The target is an Endopterygota protein containing the N-terminal domain of large ribosomal subunit protein uL23: MSFIGYKWNAKVIKGPHGTRARKIRASVHFHRPRTLRPPRNPKYPRKSVPTRSRMDAYNIIKFPLTTEAAMKKIEDNNTLVFLVHTRANKHHIRAAVKKLYDINVAKVNTLIRPDGKKKAYVRLARDYDALDVANKIGII

The starting design is a 66-residue minibinder: SEAMRIIEEMWDELYRAESIRELRALLRRAYRFREELKRAGEYYDAEIVESMITILKSKLKKKEMQ

The two are predicted to dock like this:
Amino acid sequence: MSFIGYKWNAKVIKGPHGTRARKIRASVHFHRPRTLRPPRNPKYPRKSVPTRSRMDAYNIIKFPLTTEAAMKKIEDNNTLVFLVHTRANKHHIRAAVKKLYDINVAKVNTLIRPDGKKKAYVRLARDYDALDVANKIGII
Amino acid sequence: SEAMRIIEEMWDELYRAESIRELRALLRRAYRFREELKRAGEYYDAEIVESMITILKSKLKKKEMQ
């Protein structure tokens, strides 16, 4: 294969060269340049993270659960139990509950049920009573 | 899934229902759907419908006391 001596050539295509960072380095830098770099000045953000599926309060909180364990949580632990969107994190759930029921939340815990759906335990702040909220929702 | 779509639709109907007749009709639908889900082996979805039944009964009781 001819043309093999190519390796001593500066055309190292892929730098191993995550490491080279340092050398250029030496002084203050900014001497010049370097390779040619076009300005990175896009007109639009290129990482348009697809707007996360609109995680509004109605999409995040699906419905309350009324199992015996959930009712116990309301009575003993000042905690409401909801089925929530699987992609909702604790921040989404906290914001949704505050918006829907106009209450403050002390803590949110989540788990994934065996059927793949997400359950959220929403503990209310001490100045709010889960029994009152449950009655307003219709759980009790 | 098809079951969850139906469940979510029934929840919307539950929140919009205003008459005792509407609530009773929805309760009958919920009982039938729960049994259908149990027969199909969809026990987790049936549990969700059970929660809906509990709320329907509570709303009916409150309206019947007015």

The target's site combines strands and loops. Phe63, Pro64 and Leu83 offer a nonpolar surface, Lys62, Arg113, Asp115 and Lys117 supply charges, and the loop around Thr66 and the chain's end, from Asn135 to Ile140, present hydrogen-bonding groups. The binder meets this surface with its first and third helices. All structures and outcomes described here are computational predictions about that interface, not measurements.

## Trial 1: Positions 44, 48 and 51

Under the substitutions tyrosine 44 to leucine, isoleucine 48 to serine and serine 51 to methionine, the predicted interface becomes weaker. In the starting design, Tyr44 rests on the target's Pro114 and Asp115, Ile48 on its Phe63, Leu83 and Lys117, and Ser51 hydrogen-bonds to its Thr66 backbone. The variant cannot be placed reliably, so lost packing and a lost hydrogen bond are only plausible causes. The starting design stays.

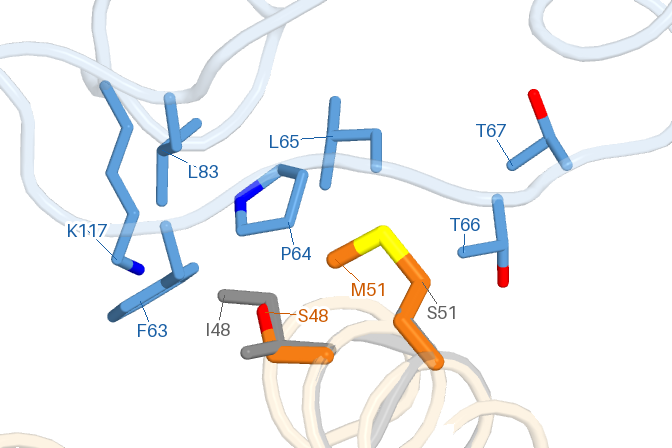
Serine 51 to methionine and isoleucine 48 to serine, overlaid on the earlier pose, with old side chains gray, new ones orange and target residues, including Phe63, Thr66 and Leu83, blue. These views use one predicted model apiece and draw its polar contacts as dashes; the text counts only contacts that most of the models share.

## Trial 2: Positions 8, 44 and 48

Should glutamate 8 change to aspartate, tyrosine 44 to valine and isoleucine 48 to tryptophan, recognition of the target is expected to deteriorate. The binder's Glu8 forms a salt bridge with the target's Lys62, which the shorter aspartate may struggle to reach, while tryptophan may crowd the space around position 48. No dependable structure confirms either idea, and the substitutions are dropped.

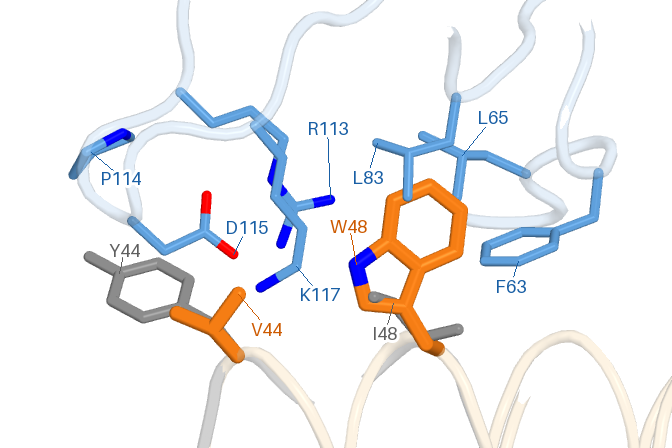
Isoleucine 48 to tryptophan and tyrosine 44 to valine, overlaid on the earlier pose beside the target's Phe63, Leu83 and Pro114.

## Trial 3: Positions 9, 48 and 54

Change glutamate 9 to arginine, isoleucine 48 to aspartate and threonine 54 to asparagine, and the result is an improvement in predicted binding. Asp48 still touches the target's Phe63 and adds salt bridges to its Arg113 and Lys117, which may outweigh repulsion from its nearby Asp115. Asn54 trades packing against the target's Thr66 for a hydrogen bond, while position 9 has no lasting contact before or after. The binder's Glu47 loses its own bridge to Arg113. All three substitutions enter the best design so far.

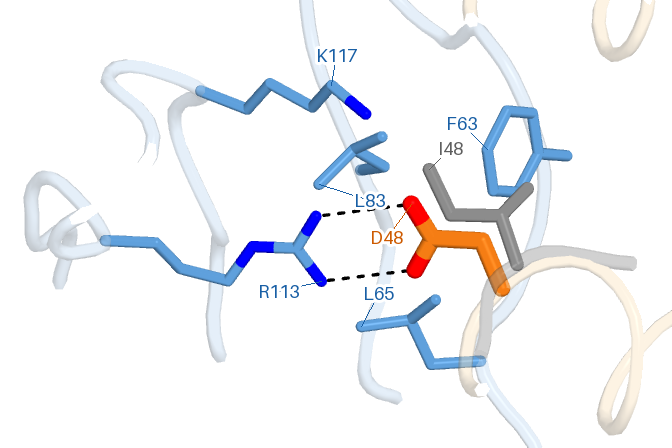
Isoleucine 48 to aspartate, with the target's Phe63, Arg113 and Lys117.

## Trial 4: Positions 11, 44 and 62

With tryptophan 11 changed to phenylalanine, tyrosine 44 to arginine and lysine 62 to serine, the modelled interface weakens. Phe11 preserves contact with the target's Phe63 and Pro64. Arg44, however, brings a positive charge beside the target's Arg113, and Ser62 gives up lysine's hydrogen bonds to the target's Asn135 and Ile140. These two changes seem the likelier causes, and none of the three is kept.

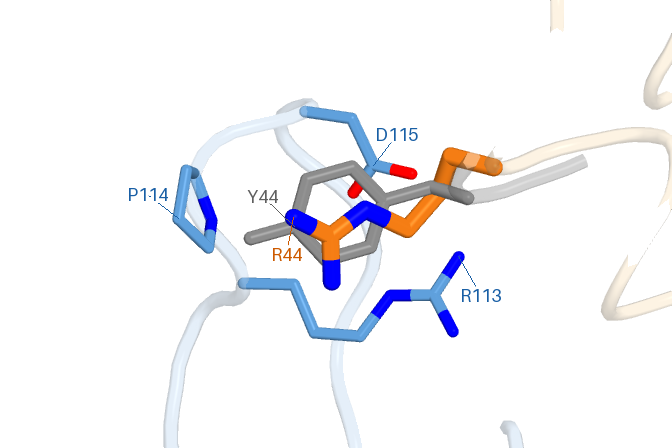
Tyrosine 44 to arginine, with the target's Arg113, Pro114 and Asp115.

## Trial 5: Positions 4, 11 and 51

Should methionine 4 change to aspartate, tryptophan 11 to phenylalanine and serine 51 to leucine, predicted recognition deteriorates sharply. The binder's Met4 lies against the target's Phe63, Leu83 and Lys117, a largely nonpolar setting where burying a carboxylate could be costly. Leucine also lacks the hydroxyl that Ser51 offers the target's Thr66. The variant's position on the target is uncertain, and it is set aside.

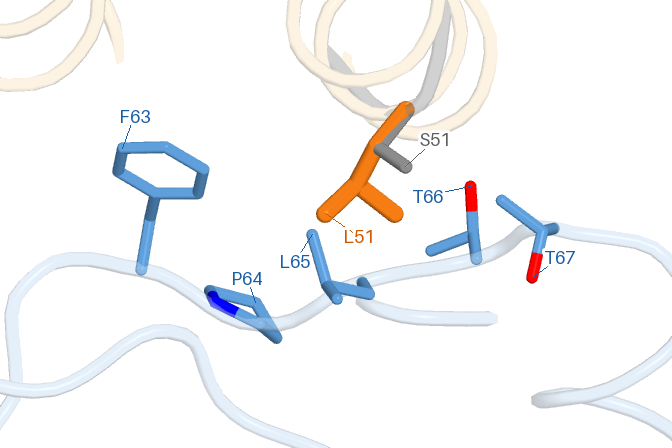
Serine 51 to leucine, overlaid on the earlier pose beside the target's Leu65 and Thr66.

## Trial 6: Positions 47, 51 and 55

Change glutamate 47 to aspartate, serine 51 to threonine and isoleucine 55 to leucine, and what follows is a large decline in predicted binding. The original residues line the target's loop, Glu47 against its Thr67 and the other two against its Thr66. Each substitution preserves chemical character, which suggests that exact shape matters here, although no trustworthy model locates the problem. The trial 3 design stands.

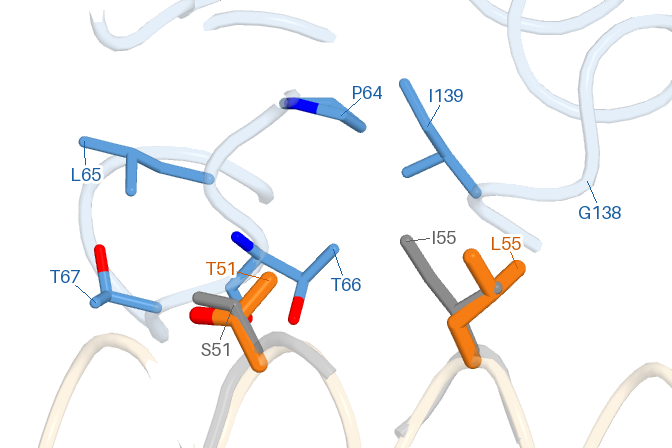
Serine 51 to threonine and isoleucine 55 to leucine, overlaid on the earlier pose near the target's Thr66, Gly138 and Ile139.

## Trial 7: Positions 48, 54 and 55

Under aspartate 48 to glutamate, asparagine 54 to leucine and isoleucine 55 to proline, the computed interface becomes far weaker. Glutamate lengthens the side chain that pairs with the target's Arg113 and Lys117, and leucine cannot reproduce asparagine's hydrogen bond to its Thr66. Proline, lacking a backbone amide hydrogen, may distort the third helix. With the bound arrangement unresolved, these remain conjectures, and the variant is discarded.

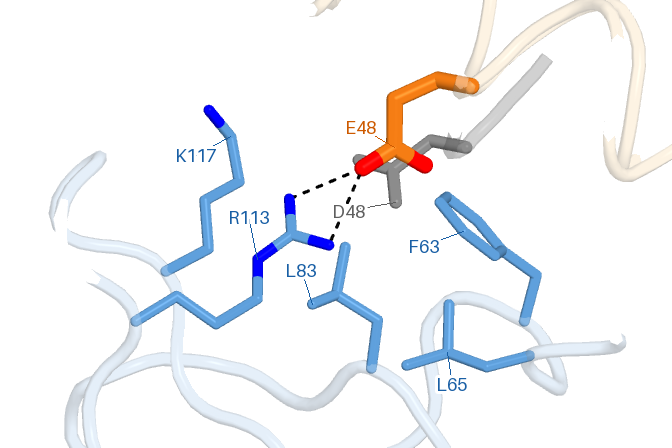
Aspartate 48 to glutamate, with the target's Phe63, Arg113 and Lys117.

## Trial 8: Position 11

Should tryptophan 11 alone change to phenylalanine, recognition is predicted to improve. The smaller ring stays on the target's Phe63, though it leaves Pro64, and the binder's Glu8 now nestles against the target's Lys62. A compact aromatic group may let the first helix settle more comfortably. Phe11 is carried forward, and the losses in trials 4 and 5 now appear to stem from its companion substitutions.

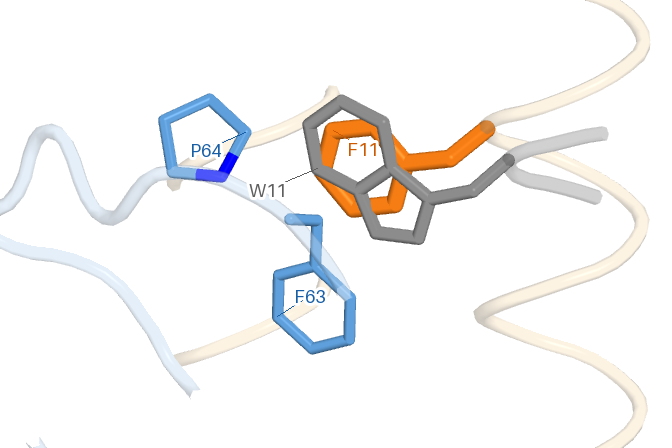
Tryptophan 11 to phenylalanine, with the target's Phe63 and Pro64.

## Trial 9: Position 11

Change phenylalanine 11 to arginine, and the result is a steep decline in expected binding. Arg11 abandons the target's Phe63 to lie along its Lys62 and hydrogen-bond to that residue's backbone. The binder's Ile55 also loses the target's Ile139. The new polar contact apparently cannot repay the loss of aromatic packing, and Phe11 stays.

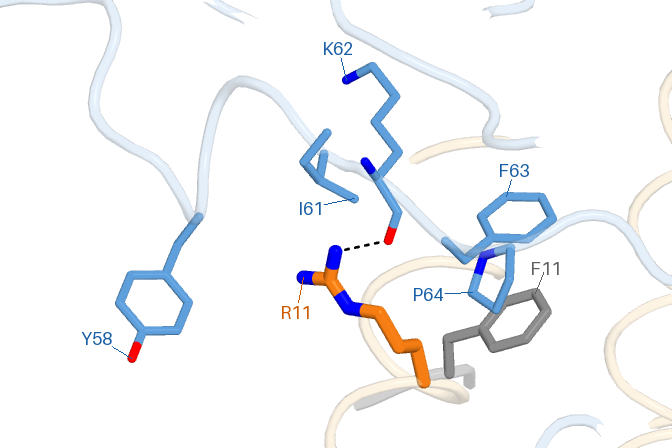
Phenylalanine 11 to arginine, with the target's Lys62, Phe63 and Pro64.

## Trial 10: Positions 8, 55 and 58

Under glutamate 8 to isoleucine, isoleucine 55 to proline and serine 58 to glutamate, the predicted interface becomes much weaker. Ile8 cannot form a salt bridge with the target's Lys62, proline again threatens the helix, and Glu58 puts a negative charge where serine bonds to the backbone of the target's last residue, Ile140. Any could contribute, but no convincing complex emerges. None is retained.

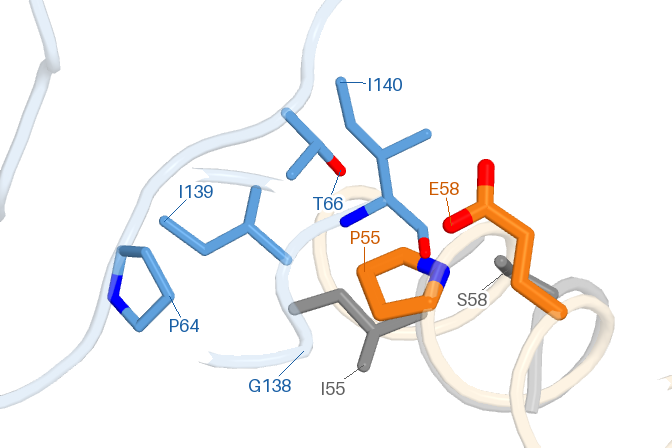
Isoleucine 55 to proline and serine 58 to glutamate, overlaid on the earlier pose near the target's Thr66, Ile139 and Ile140.

## Trial 11: Positions 11, 54 and 62

Should phenylalanine 11 change to methionine, asparagine 54 to tyrosine and lysine 62 to tryptophan, modelled recognition deteriorates greatly. Met11 still meets the target's Phe63, but Tyr54 only leans on its Thr66, and Trp62 forfeits the hydrogen bonds to its Asn135 and Ile140. The binder's Ser51 and Ile55 lose some packing too, suggesting a loosened third helix. The trial 8 design remains the best so far.

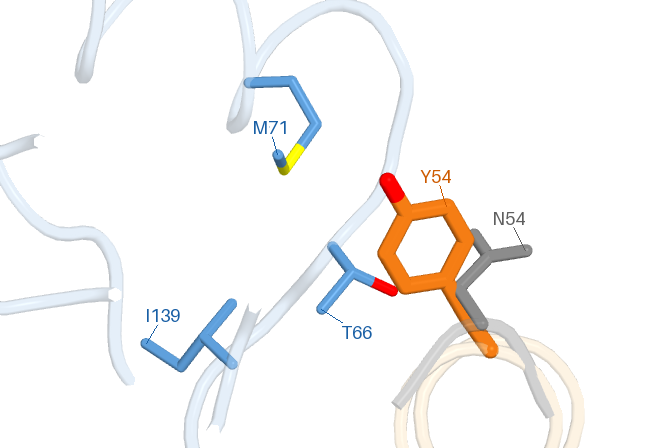
Asparagine 54 to tyrosine, with the target's Thr66, Met71 and Ile139.

## Trial 12: Positions 15, 44 and 51

Change tyrosine 15 to valine, tyrosine 44 to lysine and serine 51 to glutamine, and predicted binding falls steeply. Tyr15 only grazes the target's Pro64, so the other changes may matter more: Lys44 could repel the target's Arg113, and Gln51 may be too long to tuck against its Thr66. The variant's placement is too doubtful to check this, and it is dropped.

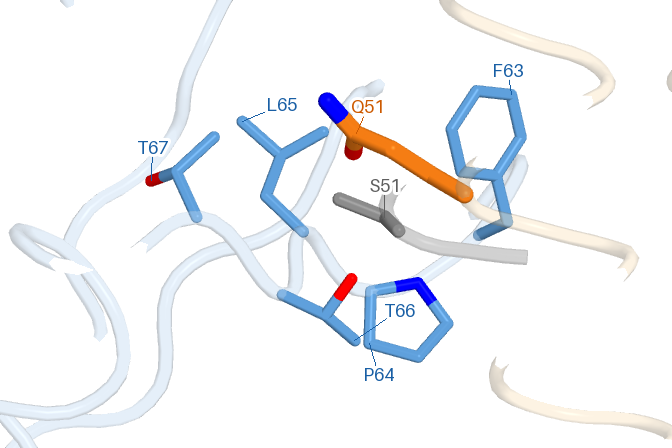
Serine 51 to glutamine, with the target's Leu65, Thr66 and Thr67.

## Trial 13: Position 59

Under lysine 59 to asparagine, the computed interface becomes neither appreciably stronger nor weaker. Both side chains merely brush the target's Gly138, so there seems to be little to lose or gain in the exchange. The binder keeps Lys59.

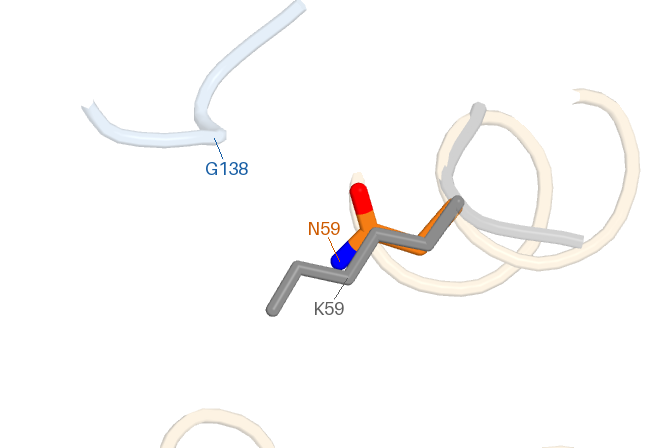
Lysine 59 to asparagine, with the target's Gly138.

## Trial 14: Positions 1, 45 and 58

Should serine 1 change to aspartate, aspartate 45 to tyrosine and serine 58 to valine, recognition is expected to improve. Tyr45 removes a negative charge near the target's Asp115 and lies against its Lys117, plausibly replacing repulsion with useful packing. Val58 still touches the target's Ile140, without serine's hydrogen bond, and position 1 makes no persistent contact. Although the binder's Ile55 slips off the target's Ile139, all three substitutions join the best design so far.

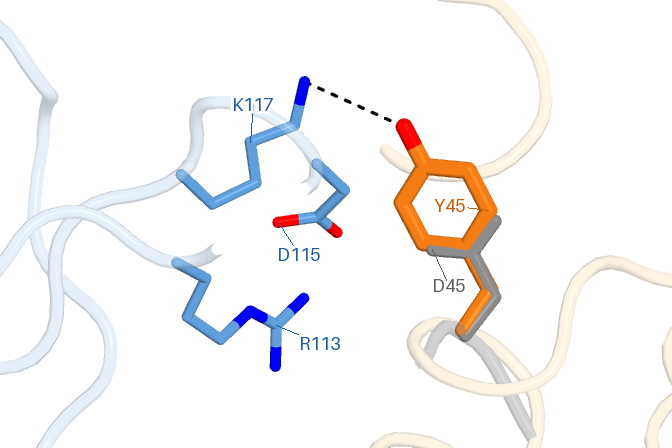
Aspartate 45 to tyrosine, with the target's Arg113, Asp115 and Lys117.

## Trial 15: Position 8

Change glutamate 8 to phenylalanine, and what follows is a large decline in modelled binding. The ring touches the target's Lys62 and Phe63, as glutamate does, but the salt bridge to Lys62 disappears, and the binder's Tyr45 parts from the target's Lys117. Because the substitution stands alone, it suggests that packing cannot replace the charge pair here. Glu8 stays.

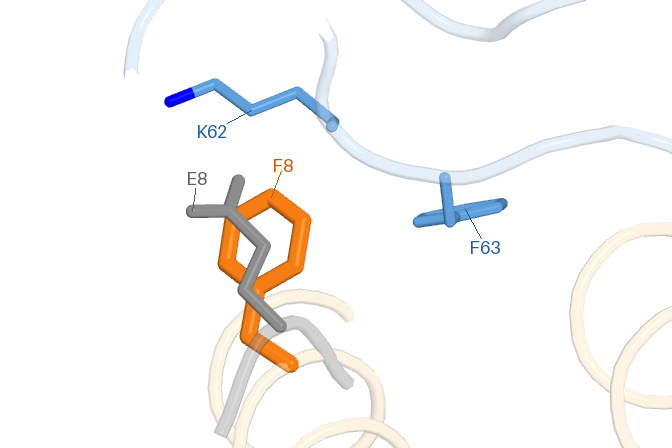
Glutamate 8 to phenylalanine, with the target's Lys62 and Phe63.

## Trial 16: Positions 44, 47 and 54

Under tyrosine 44 to asparagine, glutamate 47 to histidine and asparagine 54 to glutamate, the predicted interface becomes far weaker. Tyr44 spans the target's Arg113, Pro114 and Asp115, a surface that asparagine is probably too small to cover. Glu47 only skims the target's Thr67, while Asn54 hydrogen-bonds to its Thr66. Without a reliable structure the cause stays open, and the variant is left behind.

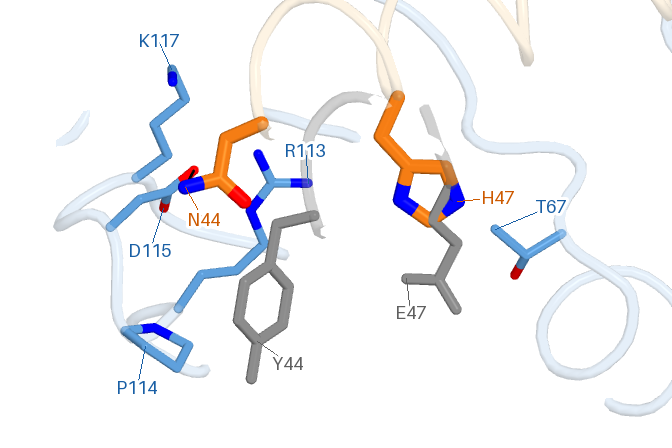
Tyrosine 44 to asparagine and glutamate 47 to histidine, with the target's Thr67, Arg113, Pro114 and Asp115.

## Trial 17: Positions 15, 25 and 59

Should tyrosine 15 change to phenylalanine, alanine 25 to arginine and lysine 59 to arginine, predicted recognition improves. Where tyrosine makes only glancing contact, Phe15 settles on the target's nonpolar Pro64 and Ile139. Arg59 hydrogen-bonds to the backbone of the target's Ile137 and Gly138, perhaps because it reaches farther than lysine. Position 25 stays out of steady contact. The binder's Ile55 regains Ile139, while its Asn54 loses the bond to the target's Thr66. All three substitutions are kept, their separate shares unknown.

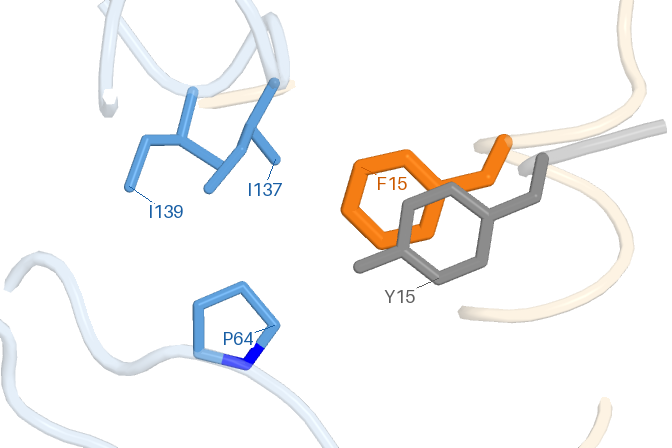
Tyrosine 15 to phenylalanine, with the target's Pro64, Ile137 and Ile139.

## What the predictions favor

The best design overall combines trials 3, 8, 14 and 17, has a confidently modelled interface, and is predicted to bind far better than the start: DEAMRIIERMFDELFRAESIRELRRLLRRAYRFREELKRAGEYYYAEDVESMINILKVRLKKKEMQ

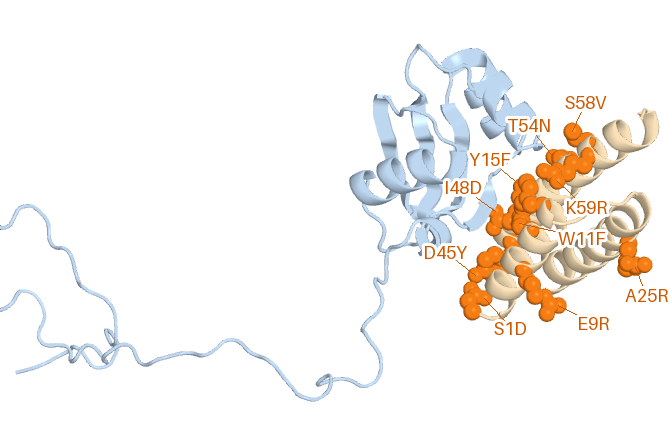
The final complex, with the target pale blue, the binder pale orange and side chains that differ from the start as orange spheres.

On the binder's first helix, the predictions favor a nonpolar face of Met4, Ile7, Phe11 and Phe15 over the patch around the target's Phe63 and Pro64, with Glu8 pairing with the target's Lys62. Single substitutions give the firmest lessons: phenylalanine is preferred to tryptophan or arginine at position 11, and glutamate to phenylalanine at position 8.

On the third helix, they favor tyrosines at 44 and 45 and aspartate at 48, facing the target's stretch from Arg113 to Lys117. A small hydrogen-bonding serine at 51 and a branched isoleucine at 55 suit the target's Thr66. The target's chain end takes nonpolar Val58 and the long hydrogen-bond donors Arg59 and Lys62 from the binder.

The predictions disfavor charge at binder positions 4 and 11, positive charge at 44, larger side chains at 51, proline at 55 and loss of the hydrogen bonds at 62. Most of these cautions, like the third-helix preferences, come from substitutions made in groups and are correspondingly less certain.